# A Minibinder for a Nonlabens Outer Membrane Protein

A phenylalanine on one of the target's loops, flanked by a glycine and a second phenylalanine, was the landmark of this binding site. The target was an outer membrane protein beta-barrel domain-containing protein from Nonlabens, and an 87-residue minibinder met it mainly through helices 1 and 3. All structures, and all gains, losses and neutral effects described here, were computed rather than measured.

Target sequence: MKKLTIIFLLLLGSFCVGQENESSIGLHIGYPLDNEVSQYNFGIFINPMWELSEDSYLGGYLGLNYIVLQSEDAGGAELPLADFGASYKYYFLEFVYAQVNGGISYNGPEGFFTVAGFANPTIGYSFNSTNVFVGYRKLFFNDANLDSIEAGISFKFF

Starting binder: SLSKKQRKFLLVLIEDAADNVEEVIKKAKKHPDADSKEIKSKIKKIKELLAEIIKKYDEGKKANVKKIMQLNKELGITIFKLMKIIQ

Predicted structure:
Amino acid sequence: MKKLTIIFLLLLGSFCVGQENESSIGLHIGYPLDNEVSQYNFGIFINPMWELSEDSYLGGYLGLNYIVLQSEDAGGAELPLADFGASYKYYFLEFVYAQVNGGISYNGPEGFFTVAGFANPTIGYSFNSTNVFVGYRKLFFNDANLDSIEAGISFKFF
Amino acid sequence: SLSKKQRKFLLVLIEDAADNVEEVIKKAKKHPDADSKEIKSKIKKIKELLAEIIKKYDEGKKANVKKIMQLNKELGITIFKLMKIIQ
């Protein structure tokens, strides 16, 4: 509990620093590389970012990721995760960037109170206030991992 | 029916739930009002829900993932309500 509180406070502190802001809100949908355990996932996120140098940004990542697990019942079974992390973005072309998001995924209070790690490398295309991106997400549970190919869209709001 | 991978993944989640239940009950029993009807009632419900989740998991290949996840949702809500009381 105290460790999660400290991580959250550090992420909040990151919002108070920075000269240029490239903050966004977005959606992602994913399909598992192995569909035996999960069917698909979808989520939303907020991605506050601050310029480090001409083409690079550092920021926070706050999200909700809903994993739909395989089940005999129609519609599957949902495993909701709250994501808390950091992001690094680099534009290697004028409109094309690489971004890595990573941190902790937490299933609670409506769940098992499980903590997993997540890593989410992406490549995106930025035009006007919009980003479209594809990527990979890996979740690190104690003795199990889940991974997916993802696609998404986000909108800059400052 | 459930595959071995599905059962393994569910077990990871259930073990985490069991650890969290143990921790919350320990904290609740140390609370000044631990003998109150409200705290005792929530501890009892948490224990019953966890026991039912484990029972459903022990059904093996016939276990229902959605049912287990629904029971765990109720467990999590009950734990959250208890934590609000014992802050």
């Amino acid at each position: 509990m105290k460790k999660l509180t400290i991580i959250f406070l550090l992420l909040l502190g990151s919002f108070c620093v920075g000269q240029e802001n490239e903050s966004s809100i977005g959606l992602h949908i994913g399909y598992p590389l192995d569909n035996e355990v999960s069917q698909y996932n979808f989520g939303i996120f907020i991605n506050p970012m601050w310029e480090l140098s001409e083409d690079s940004y550092l920021g926070g990542y706050l999200g909700l990721n809903y994993i739909v697990l395989q089940s005999e019942d129609a519609g599957g079974a949902e495993l909701p995760l709250a994501d808390f992390g950091a992001s690094y973005k680099y534009y290697f072309l004028e409109f094309v960037y690489a971004q890595v998001n990573g941190g902790i995924s937490y299933n609670g209070p409506e769940g098992f109170f499980t903590v997993a790690g997540f890593a989410n490398p992406t490549i995106g295309y930025s035009f006007n206030s919009t980003n479209v991106f594809v990527g990979y997400r890996k979740l690190f549970f104690n003795d199990a991992n889940l991974d997916s190919i993802e696609a998404g869209i986000s909108f800059k709001f400052f | 029916s459930l595959s071995k991978k599905q059962r393994k993944f569910l077990l990871v989640l259930i073990e985490d739930a069991a650890d969290n239940v143990e921790e919350v009950i320990k904290k609740a029993k140390k609370h000044p009002d631990a003998d109150s009807k409200e705290i005792k009632s929530k501890i009892k419900k948490i224990k019953e829900l966890l026991a039912e989740i484990i029972k459903k998991y022990d059904e093996g290949k016939k276990a229902n993932v959605k049912k287990i996840m629904q029971l765990n949702k109720e467990l999590g809500i009950t734990i959250f309500k208890l934590m609000k009381i014992i802050q």

Each design introduced swaps into the template, the best binder up to that point, and was compared with it. Swapped positions always belong to the binder.

## The rim beside the target's Phe112 loop

The first design was Ile14Ser/Phe80Ile. Ile14, on helix 1, grazed the target's Phe112, while Phe80, on helix 3, rested against its Pro109. The pair was predicted to weaken binding greatly. Ile80 reached both Pro109 and neighboring Phe113, but the binder's Asp16 and Asn20 lost hydrogen bonds to the target. Serine may have removed hydrophobic support for helix 1, although either swap could have been responsible.

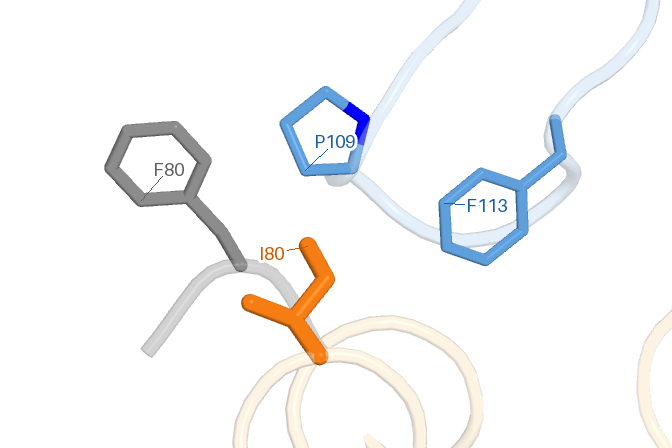
Phe80Ile beside Pro109 and Phe113, with the old side chain gray, the new one orange and target residues blue. These views use one predicted model apiece and draw its polar contacts as dashes; a bond that most other predictions lack is treated as absent in the text.

In Ala17Val/Lys73Tyr, the alanine had touched the target's Phe112 and the lysine its Glu110. Predicted binding was essentially unchanged, and the template was kept. Both replacements retained those partners. Val17 added a backbone hydrogen bond with Phe112 while the binder's Asn20 lost its own, perhaps an even exchange.

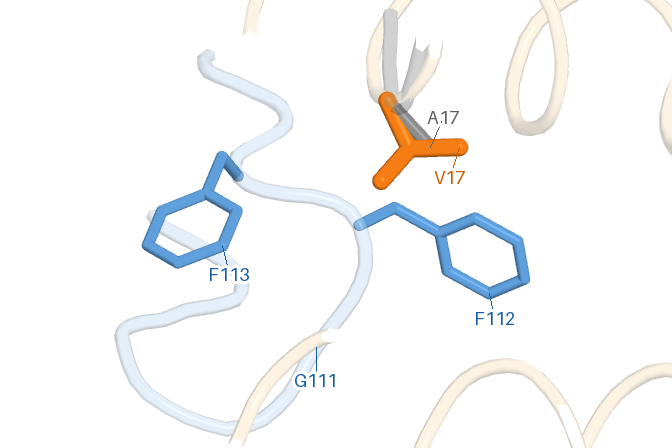
Ala17Val with the target's Gly111, Phe112 and Phe113.

## The hydrophobic patch and its borders

Gln6Tyr/Gly76Ile replaced a helix 1 glutamine hydrogen-bonded to the backbone of the target's Gln70, and a helix 3 glycine that skimmed its Pro109, Gly111 and Phe113. This design was predicted to weaken binding. Tyr6 kept the bond and lay against the target's Val37 and Gln70, and Ile76 met Phe113. However, the binder's Ser1 and Ser3 lost their hold, suggesting that the added bulk shifted the N-terminus.

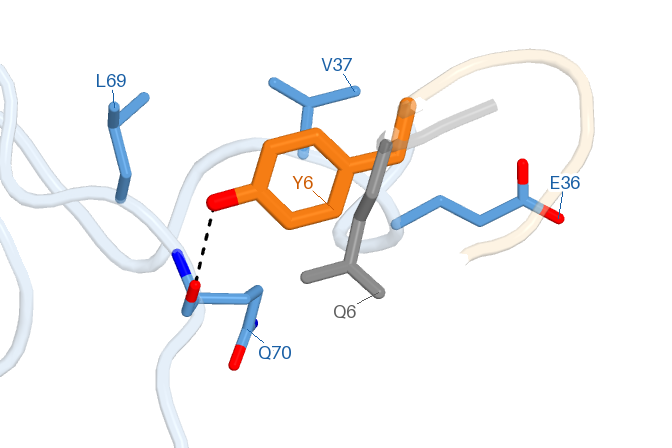
Gln6Tyr near the target's Glu36, Val37, Leu69 and Gln70.

Next came Phe9Gly/Lys66His. Phe9 sat in a hydrophobic patch formed by the target's Val37, Leu69, Leu79, Phe141 and Leu146, while Lys66 lay along its Asp73 and Ala77. A large weakening of binding was predicted, and the binder could not be placed reliably. Glycine probably left the patch empty and loosened helix 1, though the histidine's share was unknown.

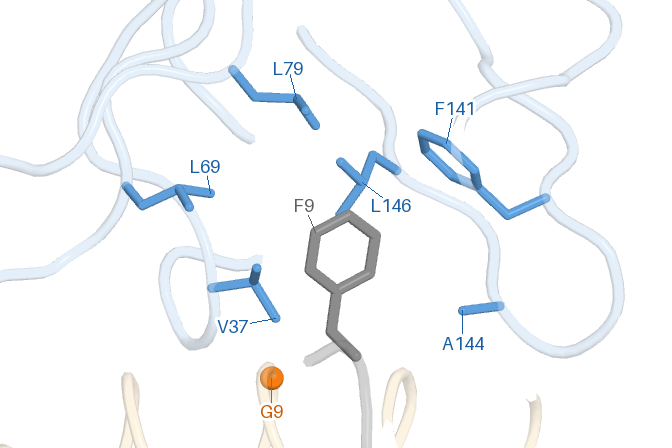
Phe9Gly with the target's Val37, Leu69, Leu79, Phe141, Ala144 and Leu146.

Phe9Val/Val65Met changed the same phenylalanine along with a helix 3 valine that touched the target's Leu69 and Ser71. These swaps were predicted to weaken binding. Val9 only brushed the target's Val37, Ala144 and Leu146, and Met65 kept Leu69 but lost Ser71. Valine was apparently too short to span the patch.

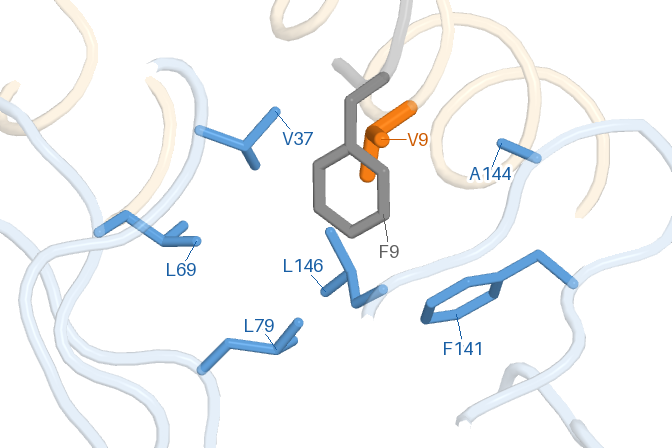
Phe9Val with the target's Val37, Leu69, Leu79, Phe141, Ala144 and Leu146.

In Val12Ile/Lys62Leu, the valine had rested against the target's Asp143, and the lysine had no stable partner on the target. The design was predicted to strengthen binding and became the template. Ile12 extended to the target's Ala144, Leu62 settled against its Ser71, and the binder's Lys66 formed a salt bridge with Asp73. Modest nonpolar additions at the edges plausibly outweighed several lost hydrogen bonds, but neither swap was tested alone.

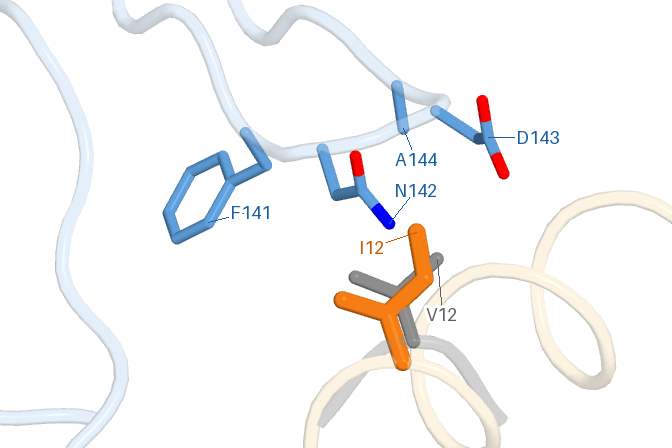
Val12Ile beside the target's Phe141, Asn142, Asp143 and Ala144.

Lys5Leu/Leu10Lys moved a positive charge along helix 1. Lys5 had formed a salt bridge with the target's Asp34 and touched its Glu36, whereas Leu10 just reached its Leu69. The exchange was predicted to weaken binding sharply, and no dependable complex emerged. It likely deprived an acidic loop of its countercharge while placing a charge beside hydrophobic surface.

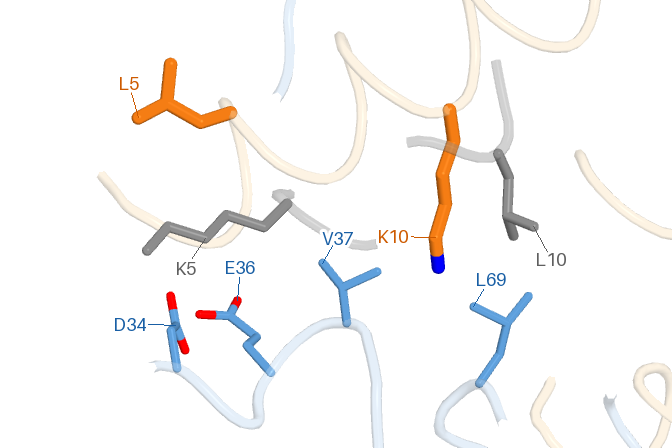
Lys5Leu/Leu10Lys, superimposed on the template's pose, with the target's Asp34, Glu36, Val37 and Leu69.

Phe9Tyr/Leu13Gln altered the ring in the patch and, one helical turn away, a leucine nestled among the target's Leu79, Phe112 and Thr114. Together they were predicted to weaken binding severely, leaving the binder's position uncertain. Both introduced polar groups, which are costly to bury without hydrogen-bond partners and probably suited this oily surface poorly.

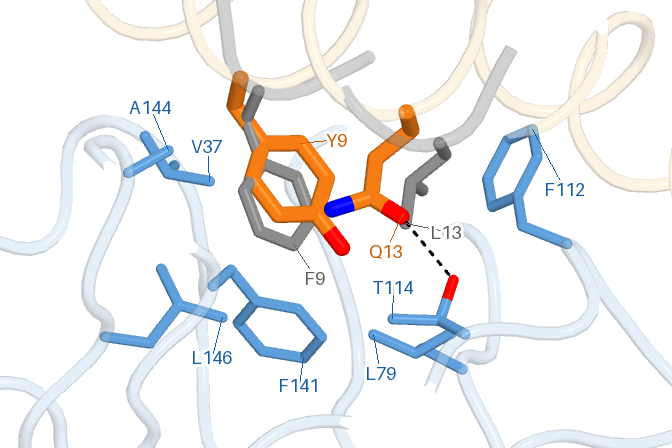
Phe9Tyr/Leu13Gln with the target's Val37, Leu79, Phe112, Thr114, Phe141, Ala144 and Leu146.

## Where helices 1 and 3 met the target

Ile68Val/Leu75Pro lay wholly in helix 3, where Ile68 glanced off the target's Phe112 and Leu75 covered its Gly111. The prediction was for much weaker binding. Val68 made no lasting contact, Pro75 met Phe112 instead of Gly111, and the binder's Leu13 and Asp16 lost interactions. Proline cannot donate a helical hydrogen bond, so a distorted helix may have rearranged the interface.

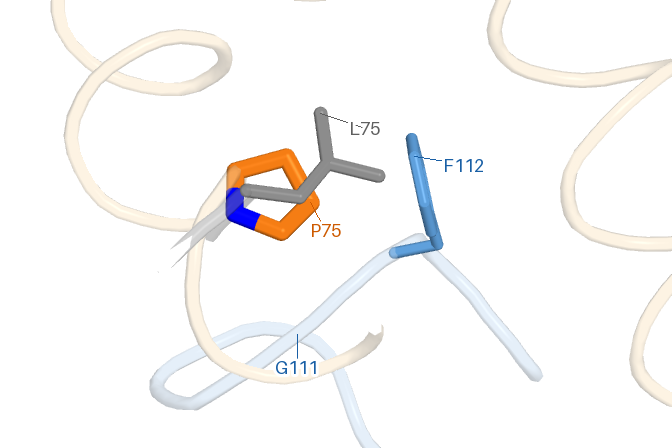
Leu75Pro next to the target's Gly111 and Phe112.

Phe9Leu/Leu13Ile returned to the helix 1 residues covering the patch and the target's Leu79, Phe112 and Thr114. It was predicted to weaken binding. Leu9 retained only Phe141, and Ile13 made marginal contact with the target's Leu79, Asn107 and Thr114. Both were still hydrophobic, so reach and shape seemed to matter too.

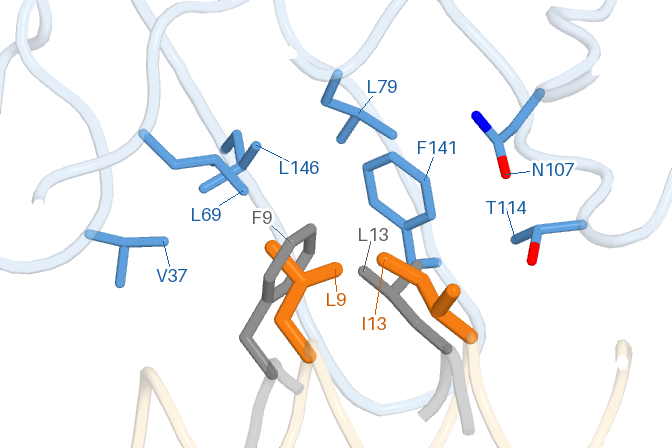
Phe9Leu/Leu13Ile with the target's Val37, Leu69, Leu79, Asn107, Thr114, Phe141 and Leu146.

In Gln6Glu/Leu75Phe, the glutamine had been bonded to the backbone of the target's Glu36 since the template changed, and the leucine lay over its Gly111. Binding was predicted to weaken greatly, with no convincing arrangement of the complex. Glutamate may have been repelled by the acidic loop, or phenylalanine may have crowded Gly111.

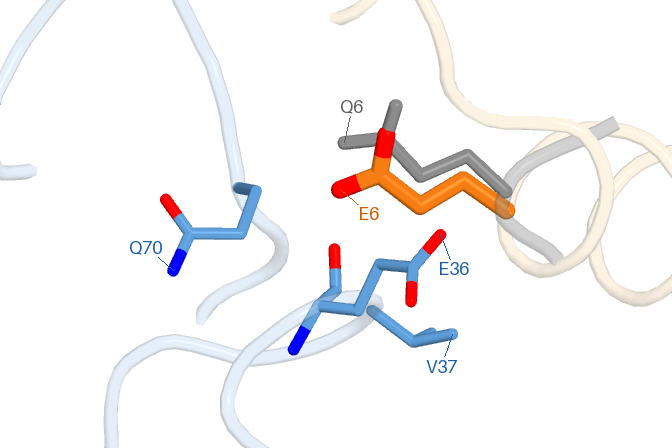
Gln6Glu, superimposed on the template's pose, with the target's Glu36, Val37 and Gln70.

## Along the target's acidic loops

Gln6Leu/Tyr57Phe removed that same bond to the target's Glu36 and changed a helix 2 tyrosine outside the interface. This combination was predicted to strengthen binding and was adopted as the template. Leu6 fitted against the target's Val37 and Gln70, while the binder's Ser3 switched from the side chain of Glu36 to its backbone. Added nonpolar contact was the likeliest reason, although Phe57, still away from the target, could have affected the fold.

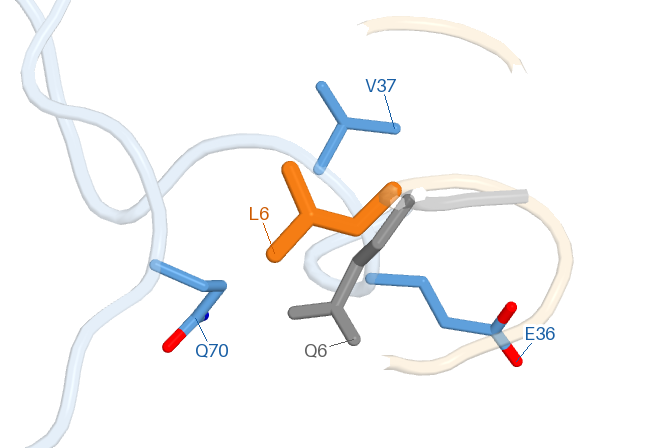
Gln6Leu with the target's Glu36, Val37 and Gln70.

Lys5Met/Leu13Val replaced the lysine paired with the target's Asp34 and the leucine touching its Leu79, Phe112 and Thr114. The swaps were predicted to weaken binding substantially. Met5 merely skimmed the acidic loop, and Val13 kept only Phe112. The missing salt bridge and the shorter side chain probably both contributed.

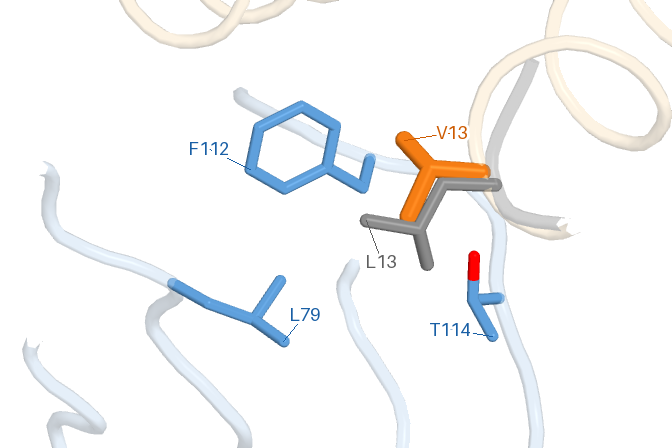
Leu13Val with the target's Leu79, Phe112 and Thr114.

Leu6Gln/Lys47Asn reverted the leucine lying against the target's Val37 and Gln70, and changed a helix 2 lysine with no persistent target contact. Weaker binding was predicted. Gln6 regained its bond to the backbone of the target's Glu36 but lost the leucine's packing. Since Asn47 also stayed clear of the target, this supported leucine as the helpful swap in Gln6Leu/Tyr57Phe, without isolating it.

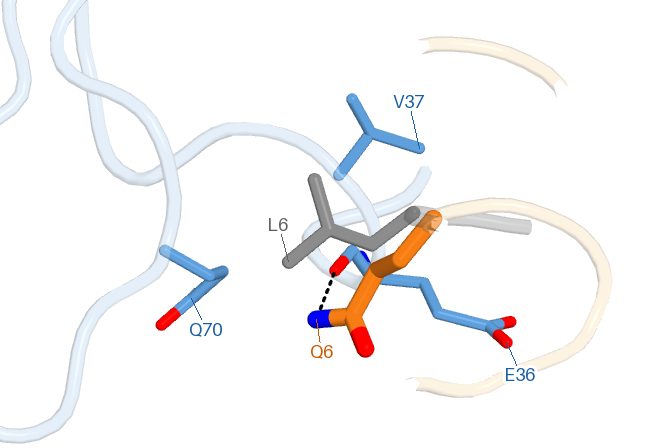
Leu6Gln with the target's Glu36, Val37 and Gln70.

In Asp16Tyr/Lys66Tyr, the aspartate had hydrogen-bonded to the target's Thr114, and the lysine had paired with its Asp73 and touched its Gly76. The two tyrosines were predicted to weaken binding heavily. They still touched Thr114 and Gly76, respectively, but the hydrogen bond and salt bridge were gone. Aromatic bulk apparently could not replace these polar pairings.

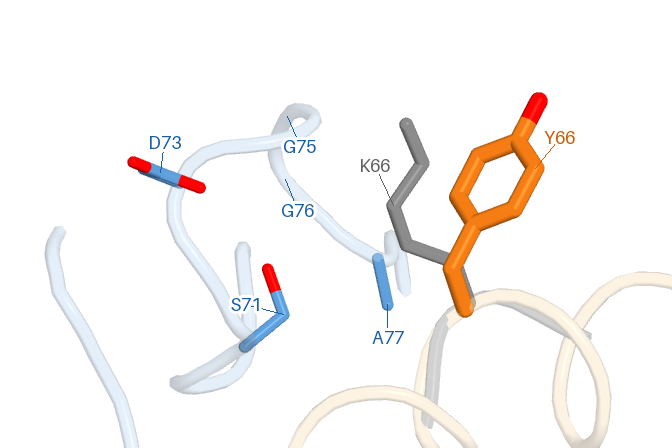
Lys66Tyr with the target's Ser71, Asp73, Gly75, Gly76 and Ala77.

Leu6Ile/Leu62Gln changed one leucine against the target's Val37 and Gln70 and another against its Ser71 and Glu72. This design was predicted to weaken binding by a wide margin. Ile6 kept both partners, Gln62 kept only Ser71, and the binder's Ser3, Asn20 and Asn72 lost hydrogen bonds. Isoleucine's branching or glutamine's polarity may have shifted the helices, but the contacts did not fully explain so large an effect.

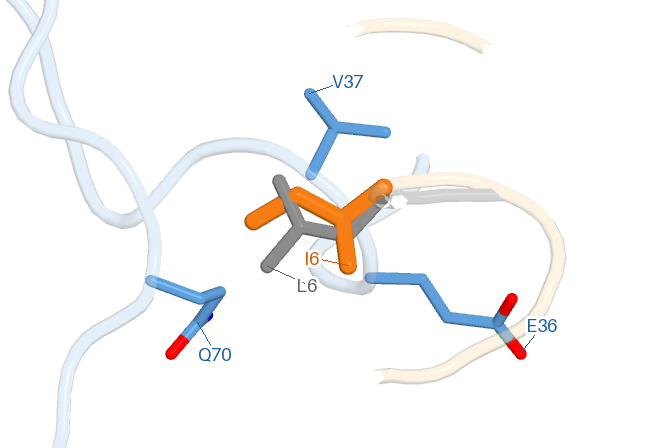
Leu6Ile with the target's Glu36, Val37 and Gln70.

## The assembled interface

The best design overall carried Gln6Leu/Val12Ile/Tyr57Phe/Lys62Leu. It had a confidently modelled interface and was predicted to bind far more strongly than the starting binder.

Final binder: SLSKKLRKFLLILIEDAADNVEEVIKKAKKHPDADSKEIKSKIKKIKELLAEIIKKFDEGKLANVKKIMQLNKELGITIFKLMKIIQ

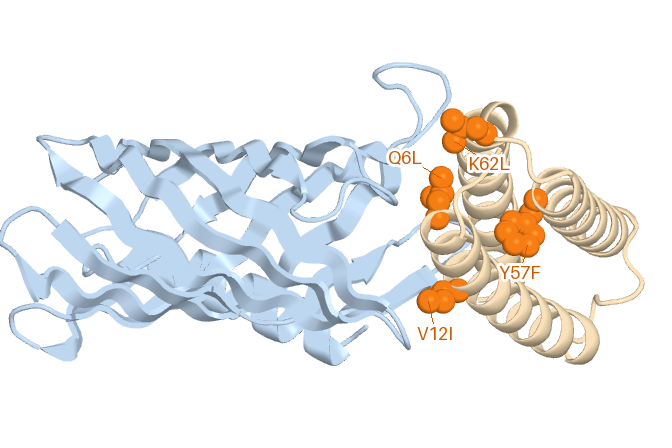
The whole final complex, with the target pale blue, the binder pale orange and side chains that differ from the start as orange spheres.

The predictions favored a closely fitted hydrophobic center: the binder's Phe9 across the target's Val37, Leu69, Leu79, Phe141 and Leu146, and its Leu13 against Leu79, Phe112 and Thr114. Every design with a smaller, more polar or differently branched residue at these positions was predicted to bind more weakly. The binder's Met69 and Asn72, never swapped, added packing and hydrogen bonds, respectively, around the target's Phe112.

At the edges, the predictions favored medium-sized aliphatic side chains on the binder: Leu6 by the target's Val37 and Gln70, Ile12 by its Asp143 and Ala144, and Leu62 by its Ser71 and Glu72. They also favored keeping Lys5 opposite the target's Asp34, Lys66 opposite its Asp73, Asp16 bonded to its Thr114, and Leu75 over its Gly111.

Because swaps came in pairs, each preference remained an inference. With that caution, the predictions argued against neutralizing those lysines, adding negative charge near the target's Glu36, burying polar groups in the patch, and placing proline or a bulky ring at binder position 75.